# Recognition of a helix and strand of PurS by a nanobody

A phenylalanine lay at the heart of the site, on a strand of the target next to a helix bearing several glutamates. The target was PurS, a subunit of phosphoribosylformylglycinamidine synthase from Clostridia, and the binder was a nanobody.

Target sequence: MFEARIYISLKKGILDLEGKTVKHGLKSLGYDQVEDVKTGKYLVLTLSTADRSAAEQAVEEMCEKLLVNKVMEEYTFELREVEE

Starting nanobody: QVQLVESGGGSVQAGGSLRLSCAASGNVLSIVTLGWFRQAPGKEREGVAALRVSNGNTYYADSVKGRFTVSLDNAKNTVYLQMNSLKPEDTALYYCAASVIYRPSLEPDESLVSYWGQGTQVTVSA

A model of the two together, with the target as the first chain:
Amino acid sequence: MFEARIYISLKKGILDLEGKTVKHGLKSLGYDQVEDVKTGKYLVLTLSTADRSAAEQAVEEMCEKLLVNKVMEEYTFELREVEE
Amino acid sequence: QVQLVESGGGSVQAGGSLRLSCAASGNVLSIVTLGWFRQAPGKEREGVAALRVSNGNTYYADSVKGRFTVSLDNAKNTVYLQMNSLKPEDTALYYCAASVIYRPSLEPDESLVSYWGQGTQVTVSA
């Protein structure tokens, strides 16, 4: 069994409106040292496959087909074997 | 933890060949990408070649394309860099690198390297 930890962020050059709003809020609270805020998505999947290469391919396909907006976003992931 | 041990560095005249080896041990099943970086004196470390463990896909920097070949022996957990038609500009300390982080691009990104080897010196004299 595998756990996949997927990190999804906006591509370079895409405006992060949520990040901009958070930065503004932090500056309003007195945190003027904040230079940038970036936001993203974090997904944790549990996969019943026993083959690491098959798990890697499956997660890549899920990202390409559903989990990631390939126009605006980019991703990385890590696989960890989980066992009881 | 993954340990990487390079070998095969040395001195050679321009036009010659060398083959670098990097043996991986430890949690090798976690490795997604194996590759090679190099650093010439006074220069920034740069990516040279990379290989995706799961499918064998490769990447080469433009400066070495057609001259260098990266390959993997899965049975030995050893990645190789065959360097042909060597030039003085190839003189550098060569590092084996491994990443456990999947990304679609194979272009080496030093900030995402999980494990480094100790480096092996390659010297190409004119």

All structures were computed, and each change in binding reflected a model's assessment of the predicted interface, with nothing measured. Residues were numbered sequentially along each chain, without an antibody numbering scheme.

Initially, the nanobody's CDR3 loop lay along the target strand from Tyr75 to Glu78, while CDR1 and CDR2 reached the helix at target Arg52 and Glu56. Each mutant was compared with the parent sequence, meaning the best design up to that point. All replacements were in the nanobody.

## p.Arg52Ala and p.Arg103Glu

The nanobody's own Arg52, in CDR2, grazed target Glu56, and Arg103 in CDR3 rested on target Thr76. With alanine and glutamate in their places, predicted affinity fell sharply and the model could not place the nanobody reliably. Removing positive charge and adding negative charge probably suited this acidic site poorly, although the two effects could not be separated.

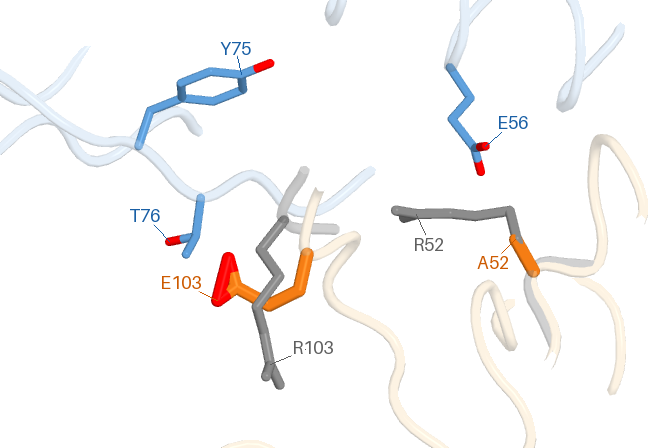
The replacements p.Arg103Glu and p.Arg52Ala are laid onto the parent's pose near target Glu56, Tyr75 and Thr76, with old side chains gray, new ones orange and target residues blue. These views use one predicted model apiece and draw its polar contacts as dashes; the text follows the consensus of the predictions, so the two can differ.

## p.Ile31Glu and p.Ile101Met

Ile31 in CDR1 had no consistent contact with the target, whereas Ile101 in CDR3 lay against target Thr76 and Glu78. The modelled interaction became far weaker, again without a dependable binding arrangement. The added acid or the loss of a compact, branched side chain on the strand could have been responsible.

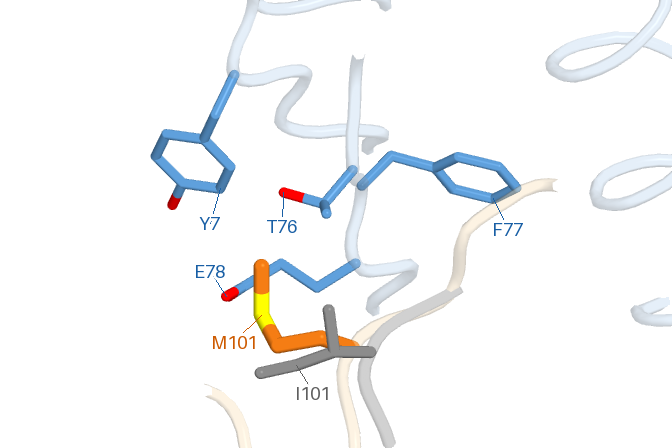
The replacement p.Ile101Met is shown with target Tyr7, Thr76, Phe77 and Glu78.

## p.Ser30Thr and p.Ser54Arg

Ser30 in CDR1 brushed target Arg52, and Ser54 in CDR2 formed a hydrogen bond with target Glu56. Predicted affinity rose, and this mutant became the parent sequence.

Thr30 remained as peripheral as the serine had been. Arg54, however, extended along target Ser53, Glu56 and Gln57 and formed salt bridges with Glu56 and Glu60. Those glutamates sat about a helical turn apart, within reach of a single guanidinium group. This pairing was the likelier source of the gain, though neither replacement was tested alone.

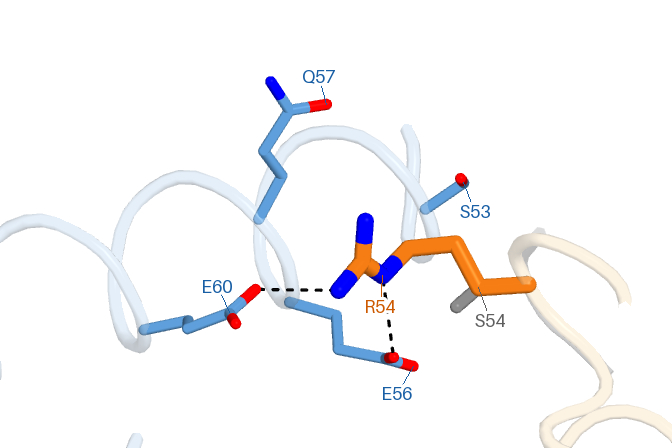
The replacement p.Ser54Arg is shown with target Ser53, Glu56, Gln57 and Glu60.

## p.Tyr102Phe

Tyr102 in CDR3 bridged helix and strand, contacting target Glu56, Glu60, Tyr75 and Phe77. It also hydrogen-bonded to Glu60, and its backbone paired with that of Phe77. Removing its hydroxyl strengthened the modelled interaction, and Phe102 was carried forward.

The phenylalanine kept the ring contacts and backbone pairing while giving up the hydrogen bond to Glu60. The contacts alone did not explain the gain. Possibly the hydroxyl cost more to remove from water than its bond repaid, particularly with Arg54 already engaging Glu60.

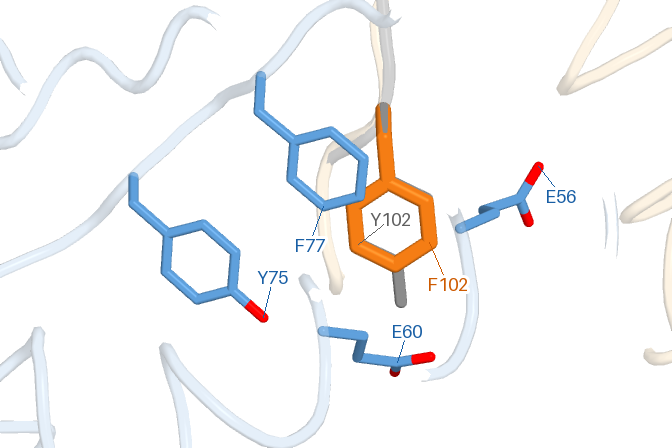
The replacement p.Tyr102Phe is shown with target Glu56, Glu60, Tyr75 and Phe77.

## p.Arg54Trp and p.Leu112Tyr

Arg54 held the salt bridges to the target helix, while Leu112 in CDR3 only skimmed target Thr76. This pair was expected to reduce affinity greatly.

Trp54 lay against target Glu56 and Gln57 but could not pair with a charge. Tyr112 settled onto Thr76, nanobody Arg103 lost its contact there, and Ile101 picked up target Glu78. The added packing apparently failed to offset the lost salt bridges, though the rearrangement in CDR3 may also have hurt.

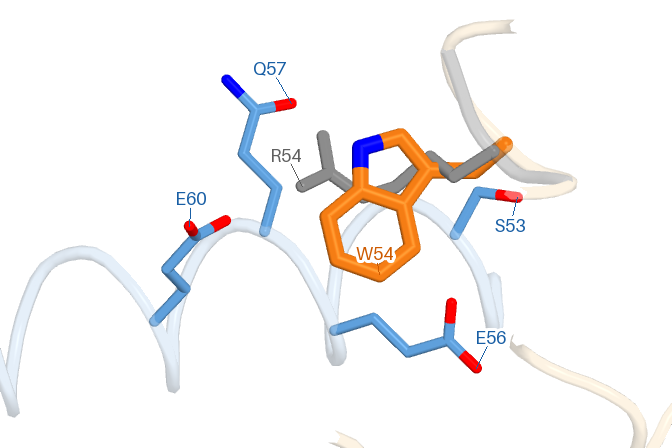
The replacement p.Arg54Trp is shown with target Ser53, Glu56, Gln57 and Glu60.

## p.Leu29Ile

In this parent, Leu29 in CDR1 made only glancing contact with target Arg52. Exchanging it for its isomer left predicted affinity essentially unchanged, and leucine was retained. Ile29 was just as loosely engaged, suggesting that branching mattered little at this edge of the interface.

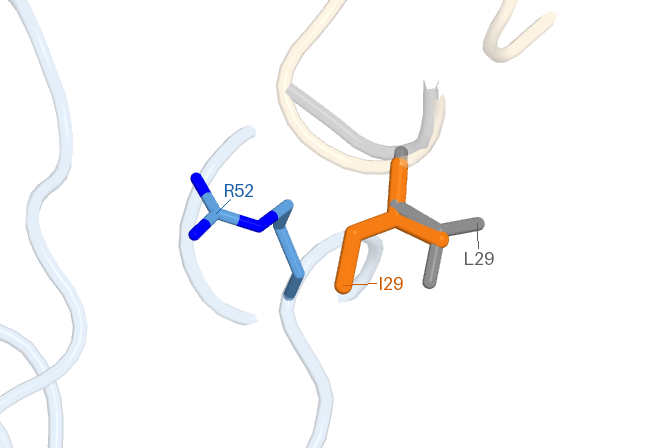
The replacement p.Leu29Ile is shown with target Arg52.

## p.Leu112Ile

The same exchange was made at Leu112, on the fringe of target Thr76. The modelled interaction stayed about level, so the parent sequence stood. Ile112 had no persistent target contact, which implied that the leucine's light touch had contributed little.

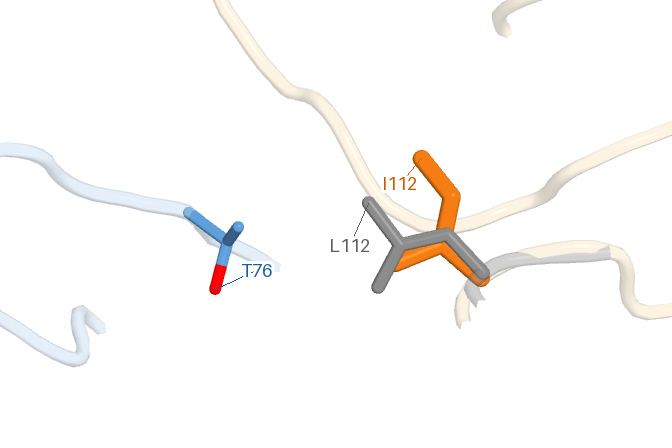
The replacement p.Leu112Ile is shown with target Thr76.

## p.Leu29Gln and p.Arg54His

This mutant altered both Leu29, at the margin of target Arg52, and Arg54, paired with target Glu56 and Glu60. Predicted affinity fell.

Gln29 stayed marginal. His54 contacted target Ser53 and Glu56 and hydrogen-bonded to the latter, but no longer engaged Gln57 or Glu60. Shorter than arginine and mostly uncharged at neutral pH, histidine probably offered only a partial substitute.

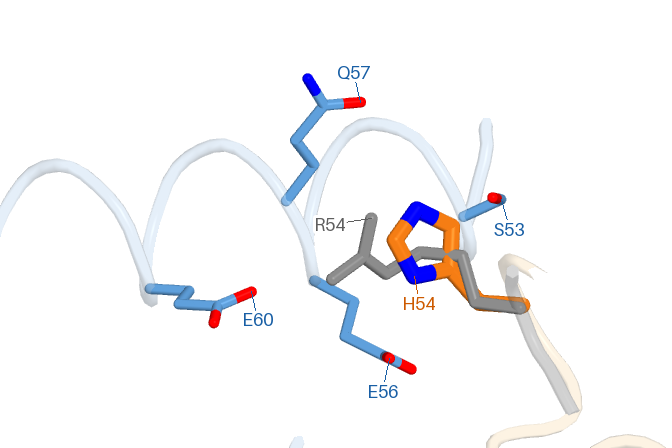
The replacement p.Arg54His is shown with target Ser53, Glu56, Gln57 and Glu60.

## p.Arg54Gln and p.Pro104Gln

Glutamines replaced the salt-bridging Arg54 and Pro104, a CDR3 residue nestled against target Tyr75. A much weaker modelled interaction resulted.

Gln54 touched only target Glu56. Gln104 made a hydrogen bond to Tyr75 in place of the proline's packing, and nanobody Arg103 lost touch with target Thr76. Besides the missing charge, removing the proline may have loosened the loop.

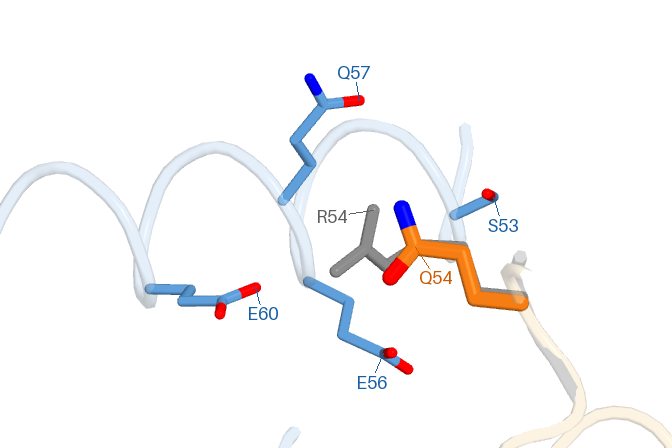
The replacement p.Arg54Gln is shown with target Ser53, Glu56, Gln57 and Glu60.

## p.Leu29Val and p.Arg54Tyr

Leu29, loosely adjoining target Arg52, was shortened, and Arg54 on the target helix was exchanged for an aromatic residue. Predicted affinity dropped steeply.

Val29 remained on the periphery. Tyr54 leaned on target Glu56 and Gln57 and hydrogen-bonded to Glu60, while nanobody Val32 and Ile101 gained contacts with target Glu56 and Glu78, respectively. Reaching both glutamates with a neutral side chain seemed insufficient to replace the salt bridges.

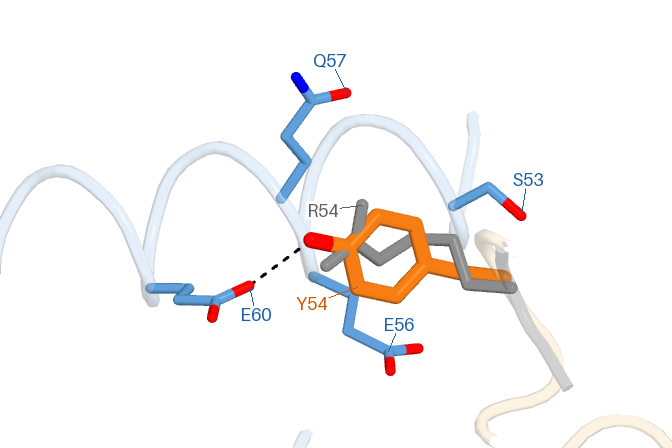
The replacement p.Arg54Tyr is shown with target Ser53, Glu56, Gln57 and Glu60.

## p.Thr30Phe and p.Arg54Asp

Thr30 lay at the edge of target Arg52, and Arg54 faced target Glu56 and Glu60. Together these replacements were expected to reduce affinity severely, and no trustworthy arrangement of the complex emerged. Aspartate would have set a negative charge opposite the glutamates, making repulsion a plausible cause. The effect of the bulky Phe30 remained unknown.

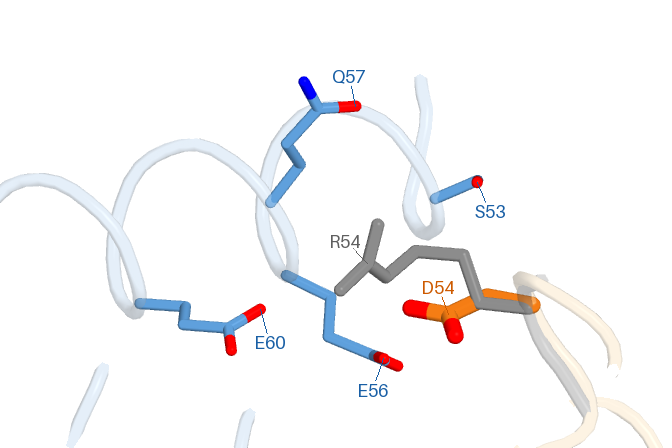
The replacement p.Arg54Asp is laid onto the parent's pose beside target Ser53, Glu56, Gln57 and Glu60.

## p.Leu29Ile and p.Arg54Gln

Two earlier replacements were combined, at Leu29 near target Arg52 and at Arg54 between the target's helical glutamates. The modelled interaction weakened greatly.

Ile29 again only brushed the target, and Gln54 contacted target Ser53 and Glu56 without salt bridges. Because p.Leu29Ile had been neutral alone, this mutant gave the clearest evidence for the value of Arg54. A flexible, polar side chain without its charge and reach apparently did not suffice.

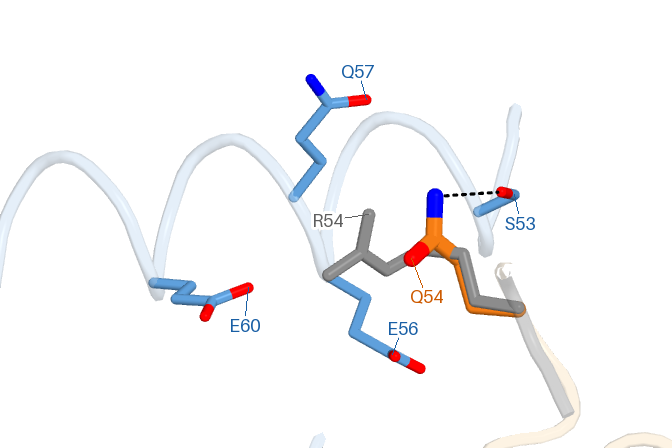
The replacement p.Arg54Gln, here from the mutant also carrying p.Leu29Ile, is shown with target Ser53, Glu56, Gln57 and Glu60.

## p.Val100Tyr and p.Ile101Tyr

In CDR3, Val100 lightly touched target Phe77 and Glu78, and Ile101 sat on target Thr76. With tyrosine at both positions, predicted affinity was far lower.

Both rings contacted Glu78, and Tyr101 kept Thr76. Elsewhere, nanobody Arg52 gained salt bridges with target Glu56 and Glu60, and Leu112 closed onto Thr76, but Phe102 lost its contact with Glu56. The bulky pair may have shifted the loop from its preferred seat. The new contacts, even charged ones, did not guarantee a better predicted interface.

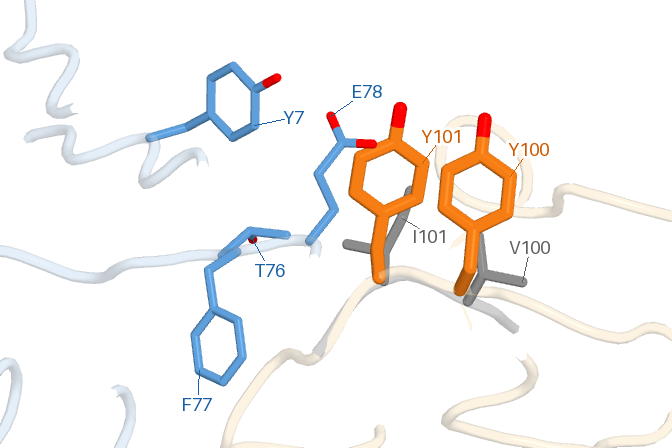
The replacements p.Ile101Tyr and p.Val100Tyr are shown with target Tyr7, Thr76, Phe77 and Glu78.

## p.Leu29Gln and p.Val32Phe

Both of these CDR1 residues were weakly engaged, Leu29 with target Arg52 and Val32 with target Glu56. The double replacement was expected to enhance affinity, and it became the new parent sequence.

Gln29 made a backbone hydrogen bond to target Arg52, as Leu29 had in the starting design. Phe32 reached across target Glu56, Phe77 and Leu79, plausibly covering a nonpolar patch that valine was too small to reach. The ring offered the readier explanation, but neither replacement was isolated.

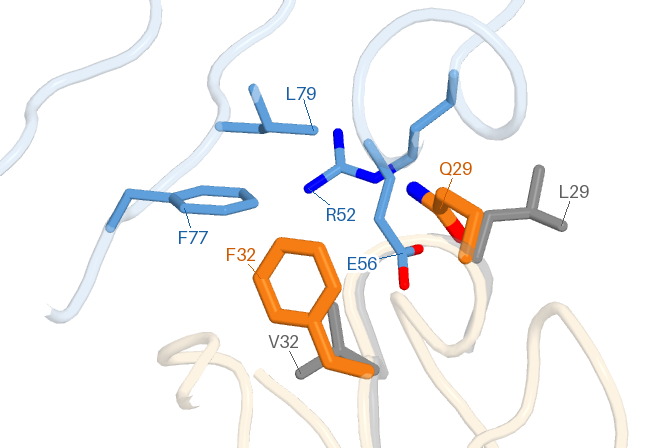
The replacements p.Val32Phe and p.Leu29Gln are shown with target Arg52, Glu56, Phe77 and Leu79.

## p.Arg54Lys and p.Ile101Asn

Arg54 still paired with target Glu56 and Glu60, and Ile101 still covered target Thr76. Lysine and asparagine at these positions brought a large fall in predicted affinity.

Despite its charge, Lys54 formed no salt bridge and merely skirted the helix. Asn101 left Thr76 for faint contact with target Phe77 and Glu78. Nanobody Phe32 lost target Leu79, and Phe102 lost Glu56. Arginine's broad guanidinium group may have mattered as well as its charge, but the polar residue at 101 could equally have unsettled the interface.

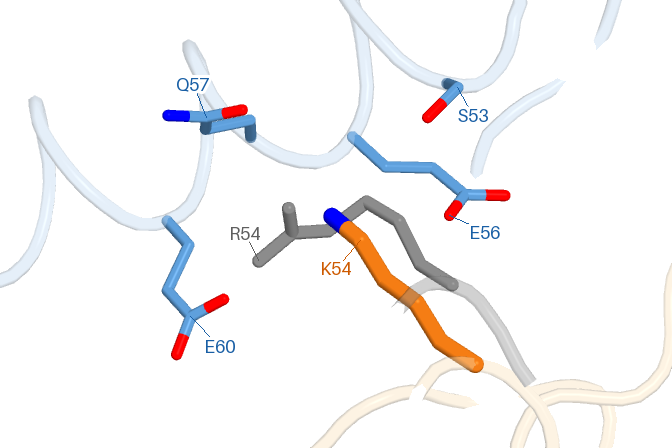
The replacement p.Arg54Lys is shown with target Ser53, Glu56, Gln57 and Glu60.

## p.Phe32Val and p.Arg54Ser

This mutant restored the starting residues at Phe32, which spanned target Glu56, Phe77 and Leu79, and at the salt-bridging Arg54. The modelled interaction got weaker.

Val32 once more only grazed Glu56, and Ser54 returned to its hydrogen bond with that residue. The result supported the joint value of the ring and the arginine without dividing the credit between them.

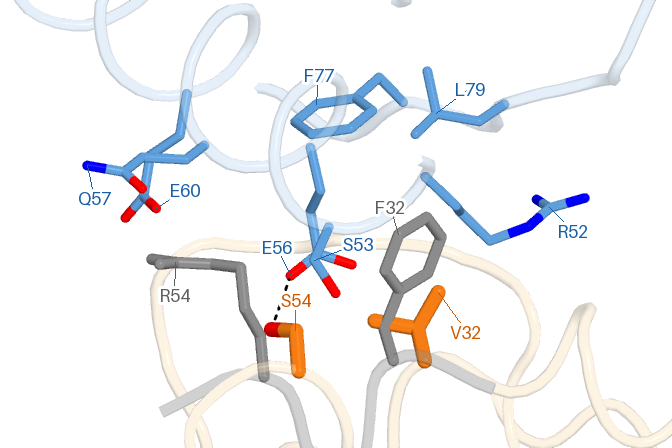
The replacements p.Arg54Ser and p.Phe32Val are shown with target Arg52, Ser53, Glu56, Gln57, Glu60, Phe77 and Leu79.

## p.Ile101His

Ile101, resting on target Thr76, was replaced alone. Predicted affinity declined, and isoleucine was kept. His101 contacted and hydrogen-bonded to target Glu78 but gave up Thr76. An exposed polar bond, competing with water, was probably worth less than the isoleucine's close nonpolar fit.

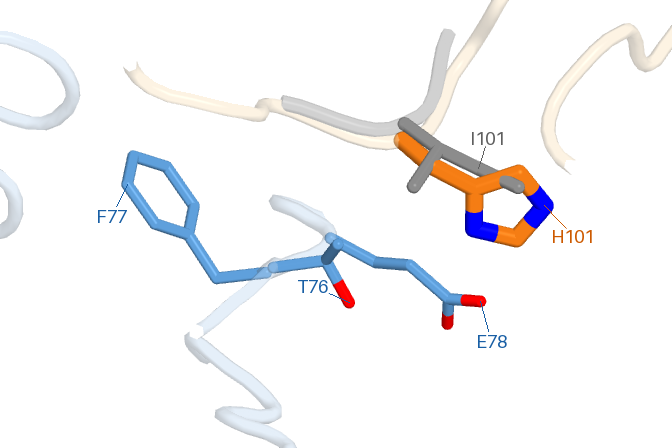
The replacement p.Ile101His is shown with target Thr76, Phe77 and Glu78.

## The final design and the preferences of the site

The best design carried p.Leu29Gln, p.Ser30Thr, p.Val32Phe, p.Ser54Arg and p.Tyr102Phe. Its modelled interaction was far stronger than that of the starting nanobody, and its interface was predicted with confidence.

Final nanobody: QVQLVESGGGSVQAGGSLRLSCAASGNVQTIFTLGWFRQAPGKEREGVAALRVRNGNTYYADSVKGRFTVSLDNAKNTVYLQMNSLKPEDTALYYCAASVIFRPSLEPDESLVSYWGQGTQVTVSA

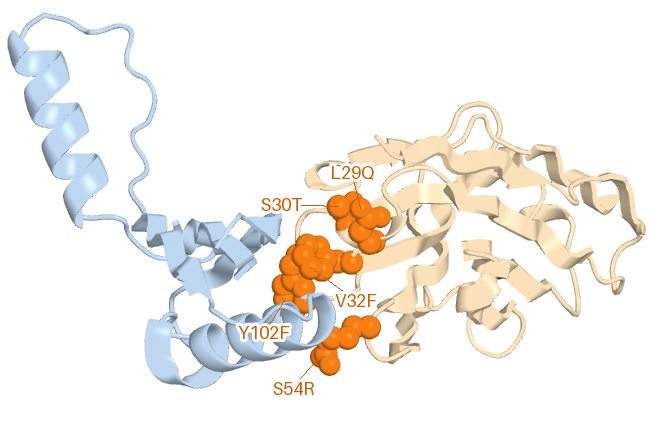
The whole final complex is shown with the target pale blue, the nanobody pale orange and the side chains that differ from the start as orange spheres.

The predictions favored arginine at nanobody position 54, pairing with target Glu56 and Glu60. They also favored aromatic rings around target Phe77: Phe102, with its backbone paired to the strand and no hydroxyl, and probably Phe32, extending to target Leu79. Along the strand, the favored design kept the compact, nonpolar Ile101 on target Thr76 and Pro104 on target Tyr75. Position 29 contributed a backbone hydrogen bond to target Arg52 and, like position 112, tolerated a conservative exchange.

The predictions argued against adding acids to the binding loops, crowding positions 100 and 101 with large rings, or trading the packing of Ile101 for a polar contact. Most consistently, they disfavored giving up Arg54: every mutant that did so, always alongside another replacement, had lower predicted affinity.